The target is ferrous iron transport protein A from Acidobacteriota, possibly a single domain of it: MNLYQARSLSLLRISLISGGWGVRRNLNQLGLHVGDEISVVRKAPFGGPLVVDTRGHRVAIGRRLAEKIGVEVLP

The starting binder is an antibody Fv: VH: QVQLKESGPGLVAPSQSLSITCTVSGFSLTDDDVSWIRQPPGKGLEWLGVIWDDDEKEYNSAFLSRLSISKDNSKSQVFLKMNSLQTDDTAIYYCVRGYDQDDVVWGAGTTVTVSS VL: DVLMTQTPLSLPVSLGDQASISCRSSQSLEDDVDLMVFEWYLQKPGQSPQLLIYKLSDRASGVPDRFSGSGSGTDFTLKINRVEAEDLGLYYCFQDFQGTPTFGGGTKLEIK

Backbone model:
């Protein structure tokens, strides 16, 4: 599933990235890499971004970028 | 392409219930969320709640006791129900689809007047 | 919930004037994530609201560069460099991060 489909407060691992150079650069600048464990803090309605926590740091991810991030739900 | 159209009762008596239907086209309710927003006369915009693609719902806490949002994915319809109407519930009611921050589409709105 | 307070409620201008609309939030929008959900909307007479500024300072598609947004903490400002007739209407600030999404009370930009 992609990151945008993930439920709020789920624990996730980034499993793949399906975009080109621009997507990888954006994720690298946000400090997000394949294998990282993240949790969804808030899914903002009304076109708002997805907010995730990675190691205690909050990151806002727009829908178009989040749809290119494959995730696995952690137990 | 993306369109939302509200259809409501127009005039409602105090203490009665409001029902509004939002009919959508150009996107699937199984993929996207829809919010309800109202605008009382001479006042600002007020977010009422959202129904998510997976049928999860979130409501403005001020309305939690009397507001219900539901949908029929096969009919491309979202429903707003609000109980115990009072005159200060008079407003234009909008349904809104937000794909991303720069891609938000509003319905034209439907005016609801609560009067005896 | 975050209360958004706009001033002034009514802003009469002459065409060509600079205009400045203030929005104050009841809670601080302190980090970059909070500021990413701060927006301005314009509602022209008889129309639904339309996005003007998102992510605090980014202009929506088709919005002229005479519009600029800025701010931090609790204080935010929309500036219009030279007001044109098409700019008249109701302006709303908006936040979508702190609990319930909330709008400001609105500022009516109108001709003197």
């Amino acid at each position: 599933m992609n990151l945008y489909q993930a439920r709020s407060l789920s624990l996730l691992r980034i499993s793949l990235i399906s975009g080109g150079w621009g997507v990888r650069r954006n994720l690298n600048q946000l400090g997000l890499h394949v294998g990282d464990e993240i949790s969804v803090v808030r899914k903002a309605p009304f076109g708002g971004p997805l907010v995730v926590d990675t190691r205690g740091h909050r990151v806002a991810i727009g829908r178009r970028l989040a749809e290119k991030i494959g995730v696995e739900v952690l137990p | 392409q993306v369109q939302l159209k509200e259809s409501g009762p127009g005039l409602v008596a105090p203490s009665q219930s409001l029902s509004i239907t939002c009919t959508v086209s150009g996107f699937s309710l199984t993929d996207d969320d829809v919010s309800w927003i109202r605008q009382p006369p001479g006042k600002g915009l007020e977010w009422l709640g959202v129904i998510w693609d997976d049928d999860e719902k979130e409501y403005n806490s001020a309305f939690l006791s009397r507001l219900s949002i539901s949908k029929d994915n096969s009919k491309s319809q979202v429903f707003l129900k609000m109980n115990s109407l009072q005159t200060d519930d008079t407003a234009i009611y909008y349904c809104v689809r937000g794909y991303d921050q720069d891609d938000v589409v509003w319905g034209a709105g439907t005016t609801v007047t609560v009067s005896s | 919930d975050v209360l958004m307070t706009q001033t002034p409620l009514s802003l009469p201008v002459s065409l060509g004037d600079q205009a400045s609309i203030s929005c104050r939030s009841s809670q601080s929008l302190e980090d970059d994530v909070d500021l990413m959900v701060f927006e301005w909307y314009l509602q022209k007479p008889g129309q639904s609201p339309q996005l003007l500024i998102y992510k605090l300072s980014d202009r929506a598609s088709g919005v002229p560069d005479r519009f600029s947004g800025s701010g931090s903490g609790t204080d935010f400002t929309l500036k219009i460099n030279r007001v044109e007739a098409e700019d008249l209407g109701l302006y709303y600030c908006f936040q979508d991060f702190q609990g319930t999404p909330t709008f400001g009370g609105g500022t009516k930009l109108e001709i003197k």

The site centers on a target loop containing A44, P45, F46, G47 and P49. Nearby strands carry R42, K43, V51 and R58, and a helix carries R63, R64 and E67. Binder residues are labelled heavy or light, and all others belong to the target. Numbering runs sequentially along each chain, without an antibody scheme. All structures and binding effects here are computed, not measured.

## Variant 1

Q: Heavy Y99 lies against R63 and R64 and hydrogen-bonds to E67, while light D31 forms a salt bridge with R58. What happens with heavy Y99D and light D31E?

A: Predicted binding is greatly reduced, and no reliable pose emerges. Light E31 keeps its charge, so the missing tyrosine ring is the likelier cause, though the edits are not separated. The starting design remains the parent sequence, the one that receives the next edits.

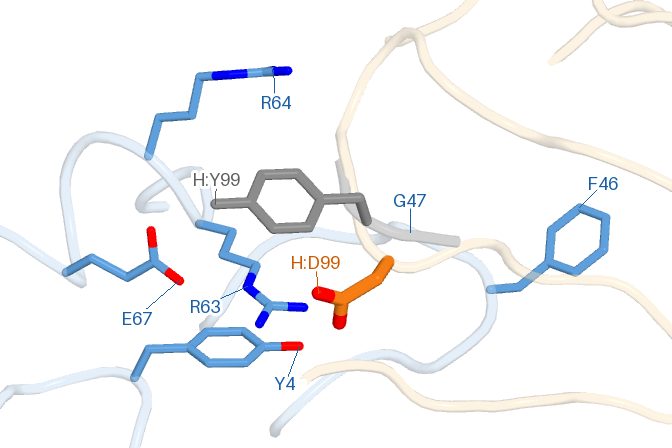
Heavy Y99D is overlaid on the parent pose near R63, R64 and E67, with the old side chain gray, the new orange and target residues blue. Only one of the repeated predictions is pictured each time, with dashes for its possible hydrogen bonds; some don't hold up in repeat predictions, and the text doesn't count them.

## Variant 2

Q: Light V33 nestles against V51, R58, V59 and A60. How does light V33P fare?

A: It is predicted to impair binding severely, leaving the complex uncertain. Proline restricts the backbone and may bend CDR-L1 away from this strand surface.

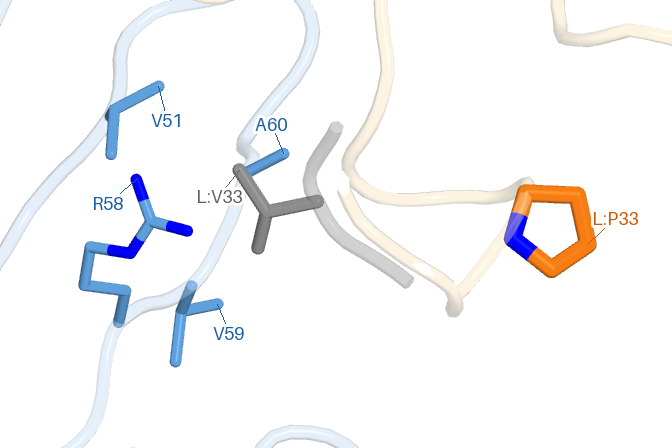
Light V33P is overlaid on the parent pose beside V51, R58, V59 and A60.

## Variant 3

Q: Heavy D32 and heavy D102 form salt bridges with R63 and R64, respectively. What follows from heavy D32Y with heavy D102N?

A: The pair is computed to be unfavorable. The tyrosine only grazes R63, the asparagine has no lasting contact, and heavy D100 loses its hydrogen bond to the R64 backbone. Heavy D53 gains a salt bridge to R63, perhaps cushioning the loss of charge.

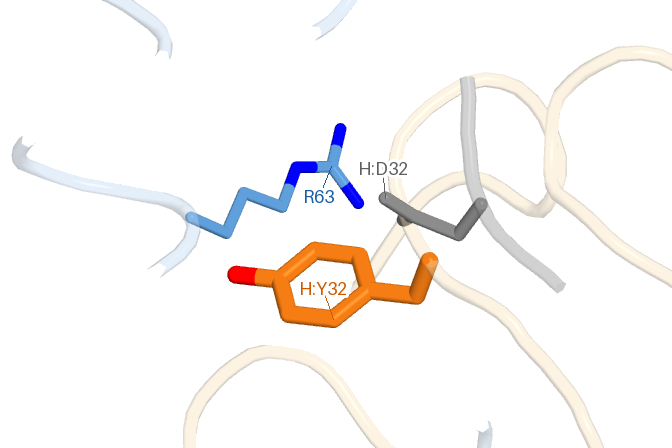
Heavy D32Y is shown with R63.

## Variant 4

Q: What about heavy D32N alone, which gives that partner of R63 an amide of similar shape?

A: This variant is far less likely to bind, by the model, and has no dependable pose. Both replacements of heavy D32 remove its negative charge, suggesting that shape alone does not satisfy R63.

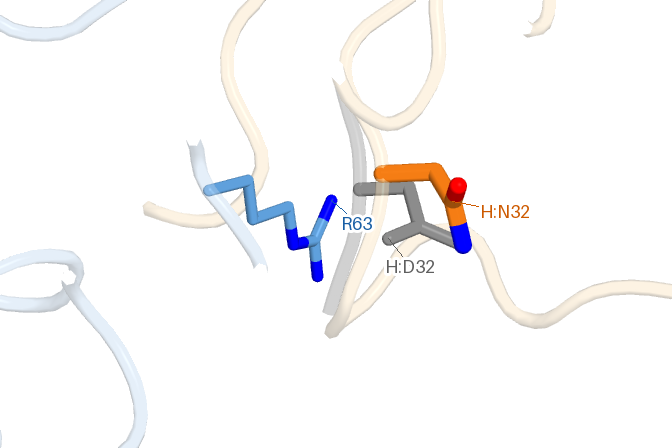
Heavy D32N is overlaid on the parent pose next to R63.

## Variant 5

Q: In CDR-H1, the backbone of heavy D31 hydrogen-bonds to R63, and heavy D33 brushes Y4, P45 and F46. What do heavy D31R and heavy D33E do?

A: Together they are predicted to improve binding, and this becomes the parent sequence. Heavy R31 keeps the backbone bond. Heavy E33 forms a salt bridge with K43, rests on P45 and hydrogen-bonds to the backbone of F46 and G47. Glutamate's longer reach plausibly explains the gain, although neither edit is tested alone.

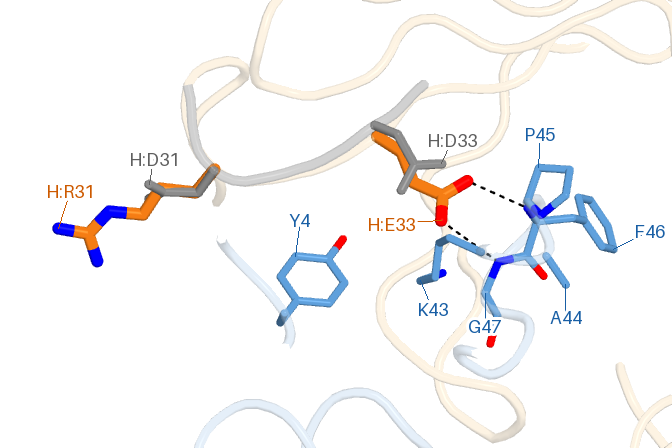
Heavy D33E and heavy D31R are shown with K43, P45, F46 and G47.

## Variant 6

Q: Light F94 helps line the pocket around F46. How does the larger ring of light F94W do there?

A: Predicted binding is sharply reduced, and the model cannot place the binder with confidence. Tryptophan probably crowds a pocket already walled by bulky side chains.

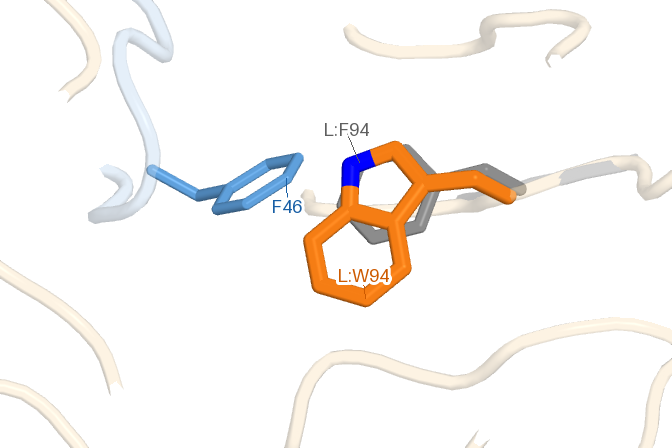
Light F94W is overlaid on the parent pose beside F46.

## Variant 7

Q: Heavy R31 bonds to R63 through its backbone, and light V33 covers the patch around V51. What if heavy R31D accompanies light V33P?

A: The combination is computed to be strongly unfavorable, with no trustworthy pose. Variant 2 suggests that the proline could account for this alone, so little is learned about the reversion.

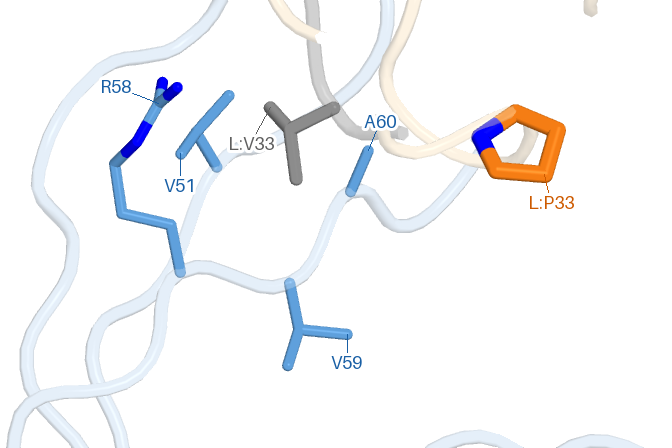
Light V33P is overlaid on the parent pose near V51, R58, V59 and A60.

## Variant 8

Q: Heavy Y99 leans on R63 and R64, and light V33 on V51, R58, V59 and A60. What comes of heavy Y99I plus light V33L?

A: They are predicted to impair binding greatly, and the docking is unresolved. Isoleucine lacks a flat ring to lay against arginine, and leucine branches differently from valine. Either mismatch could be responsible.

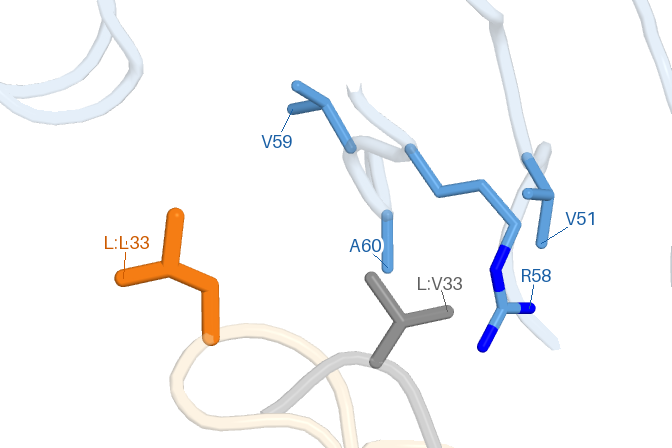
Light V33L is overlaid on the parent pose with V51, R58, V59 and A60.

## Variant 9

Q: Heavy V50 touches P45, heavy W52 meets R7, K43 and P45, and heavy Y99 contacts R63 and R64. How do heavy V50Y, heavy W52Y and heavy Y99E fare together?

A: By the model, the variant is much less likely to bind, and its pose is unsettled. Crowding near P45 or lost aromatic surface might explain this, but no edit can be singled out.

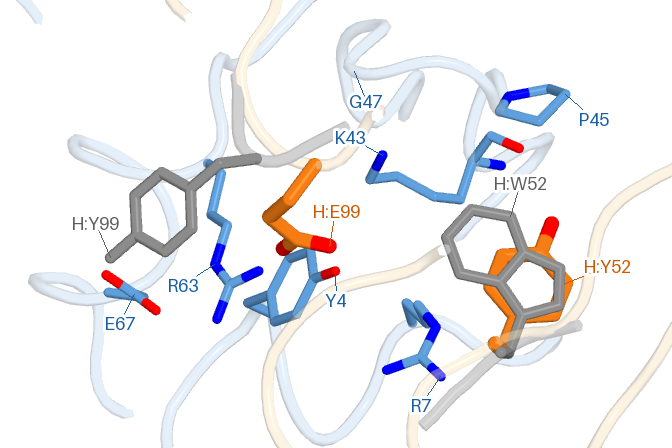
Heavy W52Y and heavy Y99E are overlaid on the parent pose near R7, K43, P45, R63 and E67.

## Variant 10

Q: Heavy W52, in CDR-H2, spans R7, K43 and P45. What does heavy W52F do by itself?

A: Predicted binding is reduced by a large margin. Phenylalanine reaches only K43, although heavy W47 now touches F46 and light D96 touches P45. Tryptophan's broad ring appears necessary to cover this surface, which also fits the tyrosine in variant 9.

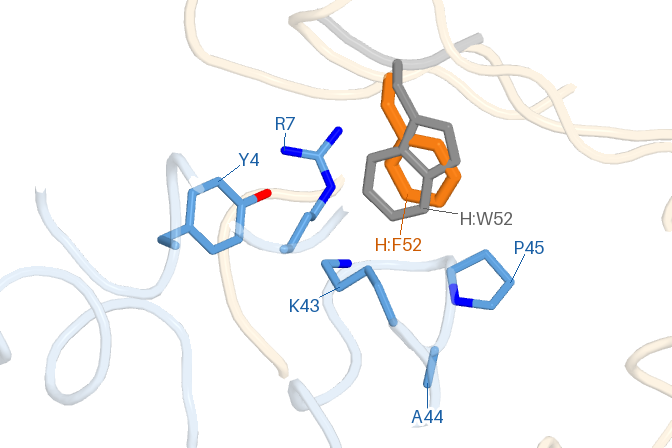
Heavy W52F is shown with R7, K43, A44 and P45.

## Variant 11

Q: Heavy V50 sits against P45, and light V33 against the V51 patch. What happens when heavy V50I and light V33I each add a carbon?

A: The result is computed to be highly unfavorable. The pose shifts, heavy I50 meets target W21, and light I33 has no stable partner. Heavy E33 also loses its packing against P45, and heavy D100 its bond to the R63 backbone. At least one valine site seems to lack spare room.

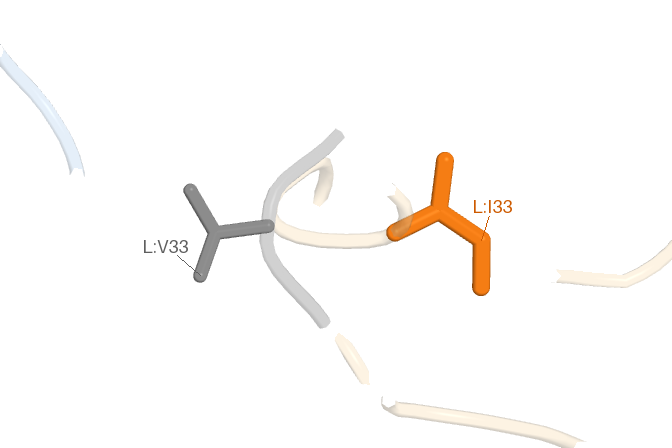
Light V33I is shown with the parent binder overlaid on the variant's pose.

## Variant 12

Q: Heavy S35 skims F46. Light D96 touches A44 and holds R42 by a salt bridge and a backbone hydrogen bond. What do heavy S35T and light D96G bring?

A: They are predicted to impair binding badly, and no convincing pose is found. Glycine removes the side chain facing R42 and may loosen CDR-L3, while threonine may crowd F46.

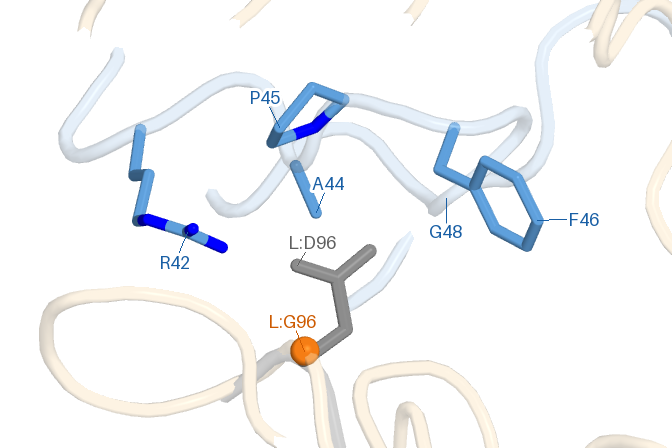
Light D96G is overlaid on the parent pose near R42, A44 and P45.

## Variant 13

Q: Light V37 rests on P49. What is the effect of light V37G?

A: Predicted binding is heavily reduced. The P49 contact disappears, as does the salt bridge from light D96 to R42. Valine likely provides both a nonpolar partner for the proline and support for the neighboring interface.

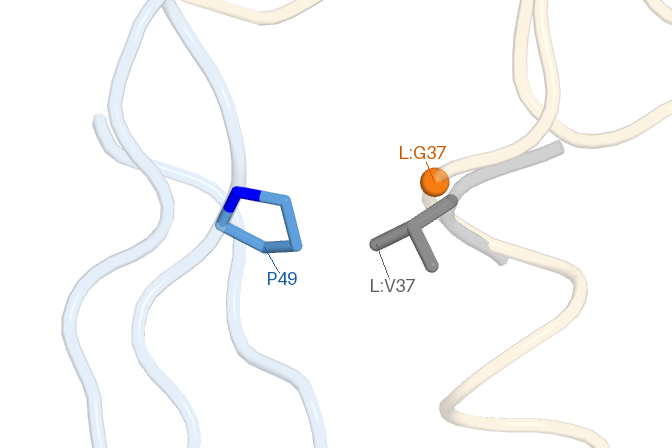
Light V37G is shown with P49.

## Variant 14

Q: Light P101, in CDR-L3, lies against P45. How does light P101V compare?

A: It is more likely to bind, by the model, and replaces variant 5 as the parent sequence. Valine still meets P45, while light D96 gains contact with P45 and loses its salt bridge to R42. These contacts do not clearly explain the gain.

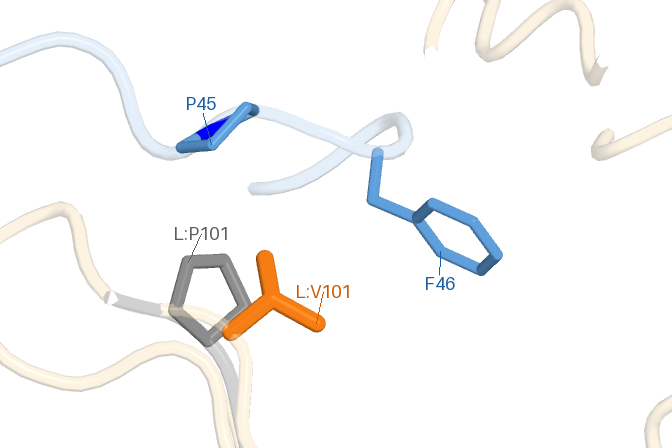
Light P101V is shown with P45 and F46.

## Variant 15

Q: Heavy S35 now contacts F46, light D96 contacts A44 and P45, and light V101 contacts P45. What results from heavy S35N, light D96N and the reversion light V101P?

A: Predicted binding is improved, and all three edits are kept. Heavy N35 lies against F46 and hydrogen-bonds to its backbone. Light N96 hydrogen-bonds to R42 through both backbone and side chain, and to the P45 backbone. Light P101 still touches P45.

Elsewhere, light G99 gains a backbone bond to R42, heavy D103 settles against R64, and heavy Q101 loses contact with G48. Asparagine's amide can both donate and accept hydrogen bonds, which probably suits the loop's exposed backbone, though the credit cannot be divided.

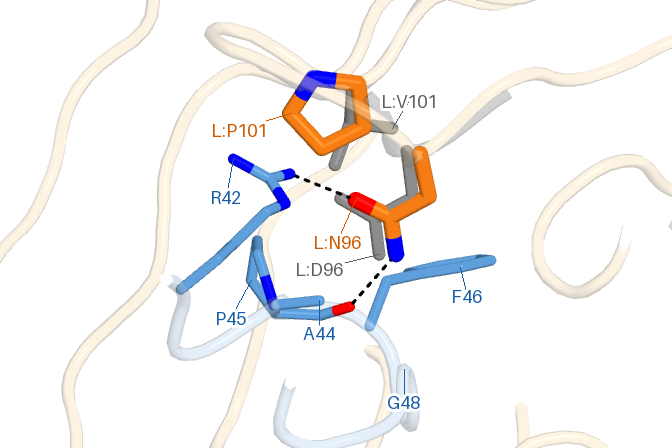
Light D96N and light V101P are shown with R42, A44, P45 and F46.

## The resulting design

Variant 15 is the best overall: VH: QVQLKESGPGLVAPSQSLSITCTVSGFSLTRDEVNWIRQPPGKGLEWLGVIWDDDEKEYNSAFLSRLSISKDNSKSQVFLKMNSLQTDDTAIYYCVRGYDQDDVVWGAGTTVTVSS VL: DVLMTQTPLSLPVSLGDQASISCRSSQSLEDDVDLMVFEWYLQKPGQSPQLLIYKLSDRASGVPDRFSGSGSGTDFTLKINRVEAEDLGLYYCFQNFQGTPTFGGGTKLEIK

It differs from the start by heavy D31R, heavy D33E, heavy S35N and light D96N. Its predicted binding is greatly improved over the start, and its interface is modelled with confidence.

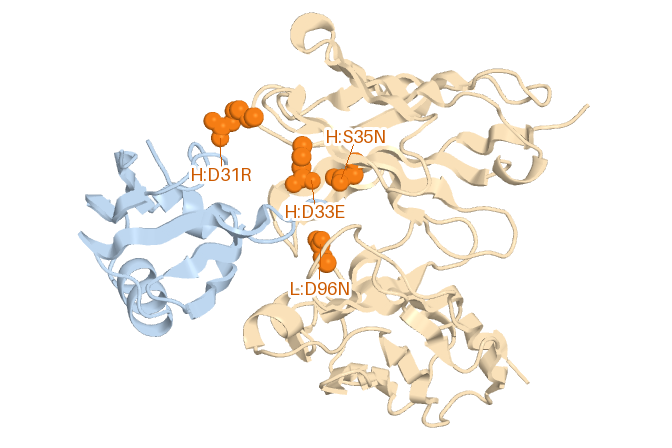
The final complex shows the target in pale blue and the binder in pale orange, with side chains that differ from the start as orange spheres.

## What this target wants

The predictions favor a snug nonpolar pocket for the target loop. F46 is enclosed by heavy I37, V96, V104 and W106 and by light Y41, F94 and F103. P45 meets heavy W47, V50 and W52, along with proline or valine at light position 101. Polar side chains that reach the loop's backbone also appear favored, namely glutamate at heavy 33 and asparagine at heavy 35 and light 96, though each arrives with other edits.

Around this core, the favored designs meet arginines with acids: heavy D32 for R63, heavy D100, D102 and D103 for R64, and light D31 and D34 for R58. They keep aromatic heavy Y99 against the helix, and valines at light 33 and 37 against V51 and P49, respectively.

Single edits argue, by the model, against neutralizing heavy D32, shrinking heavy W52 or light V37, enlarging light F94, or placing proline at light 33. Replacing heavy Y99 and enlarging heavy V50 or light V33 also look unfavorable, but that evidence comes only from combined edits.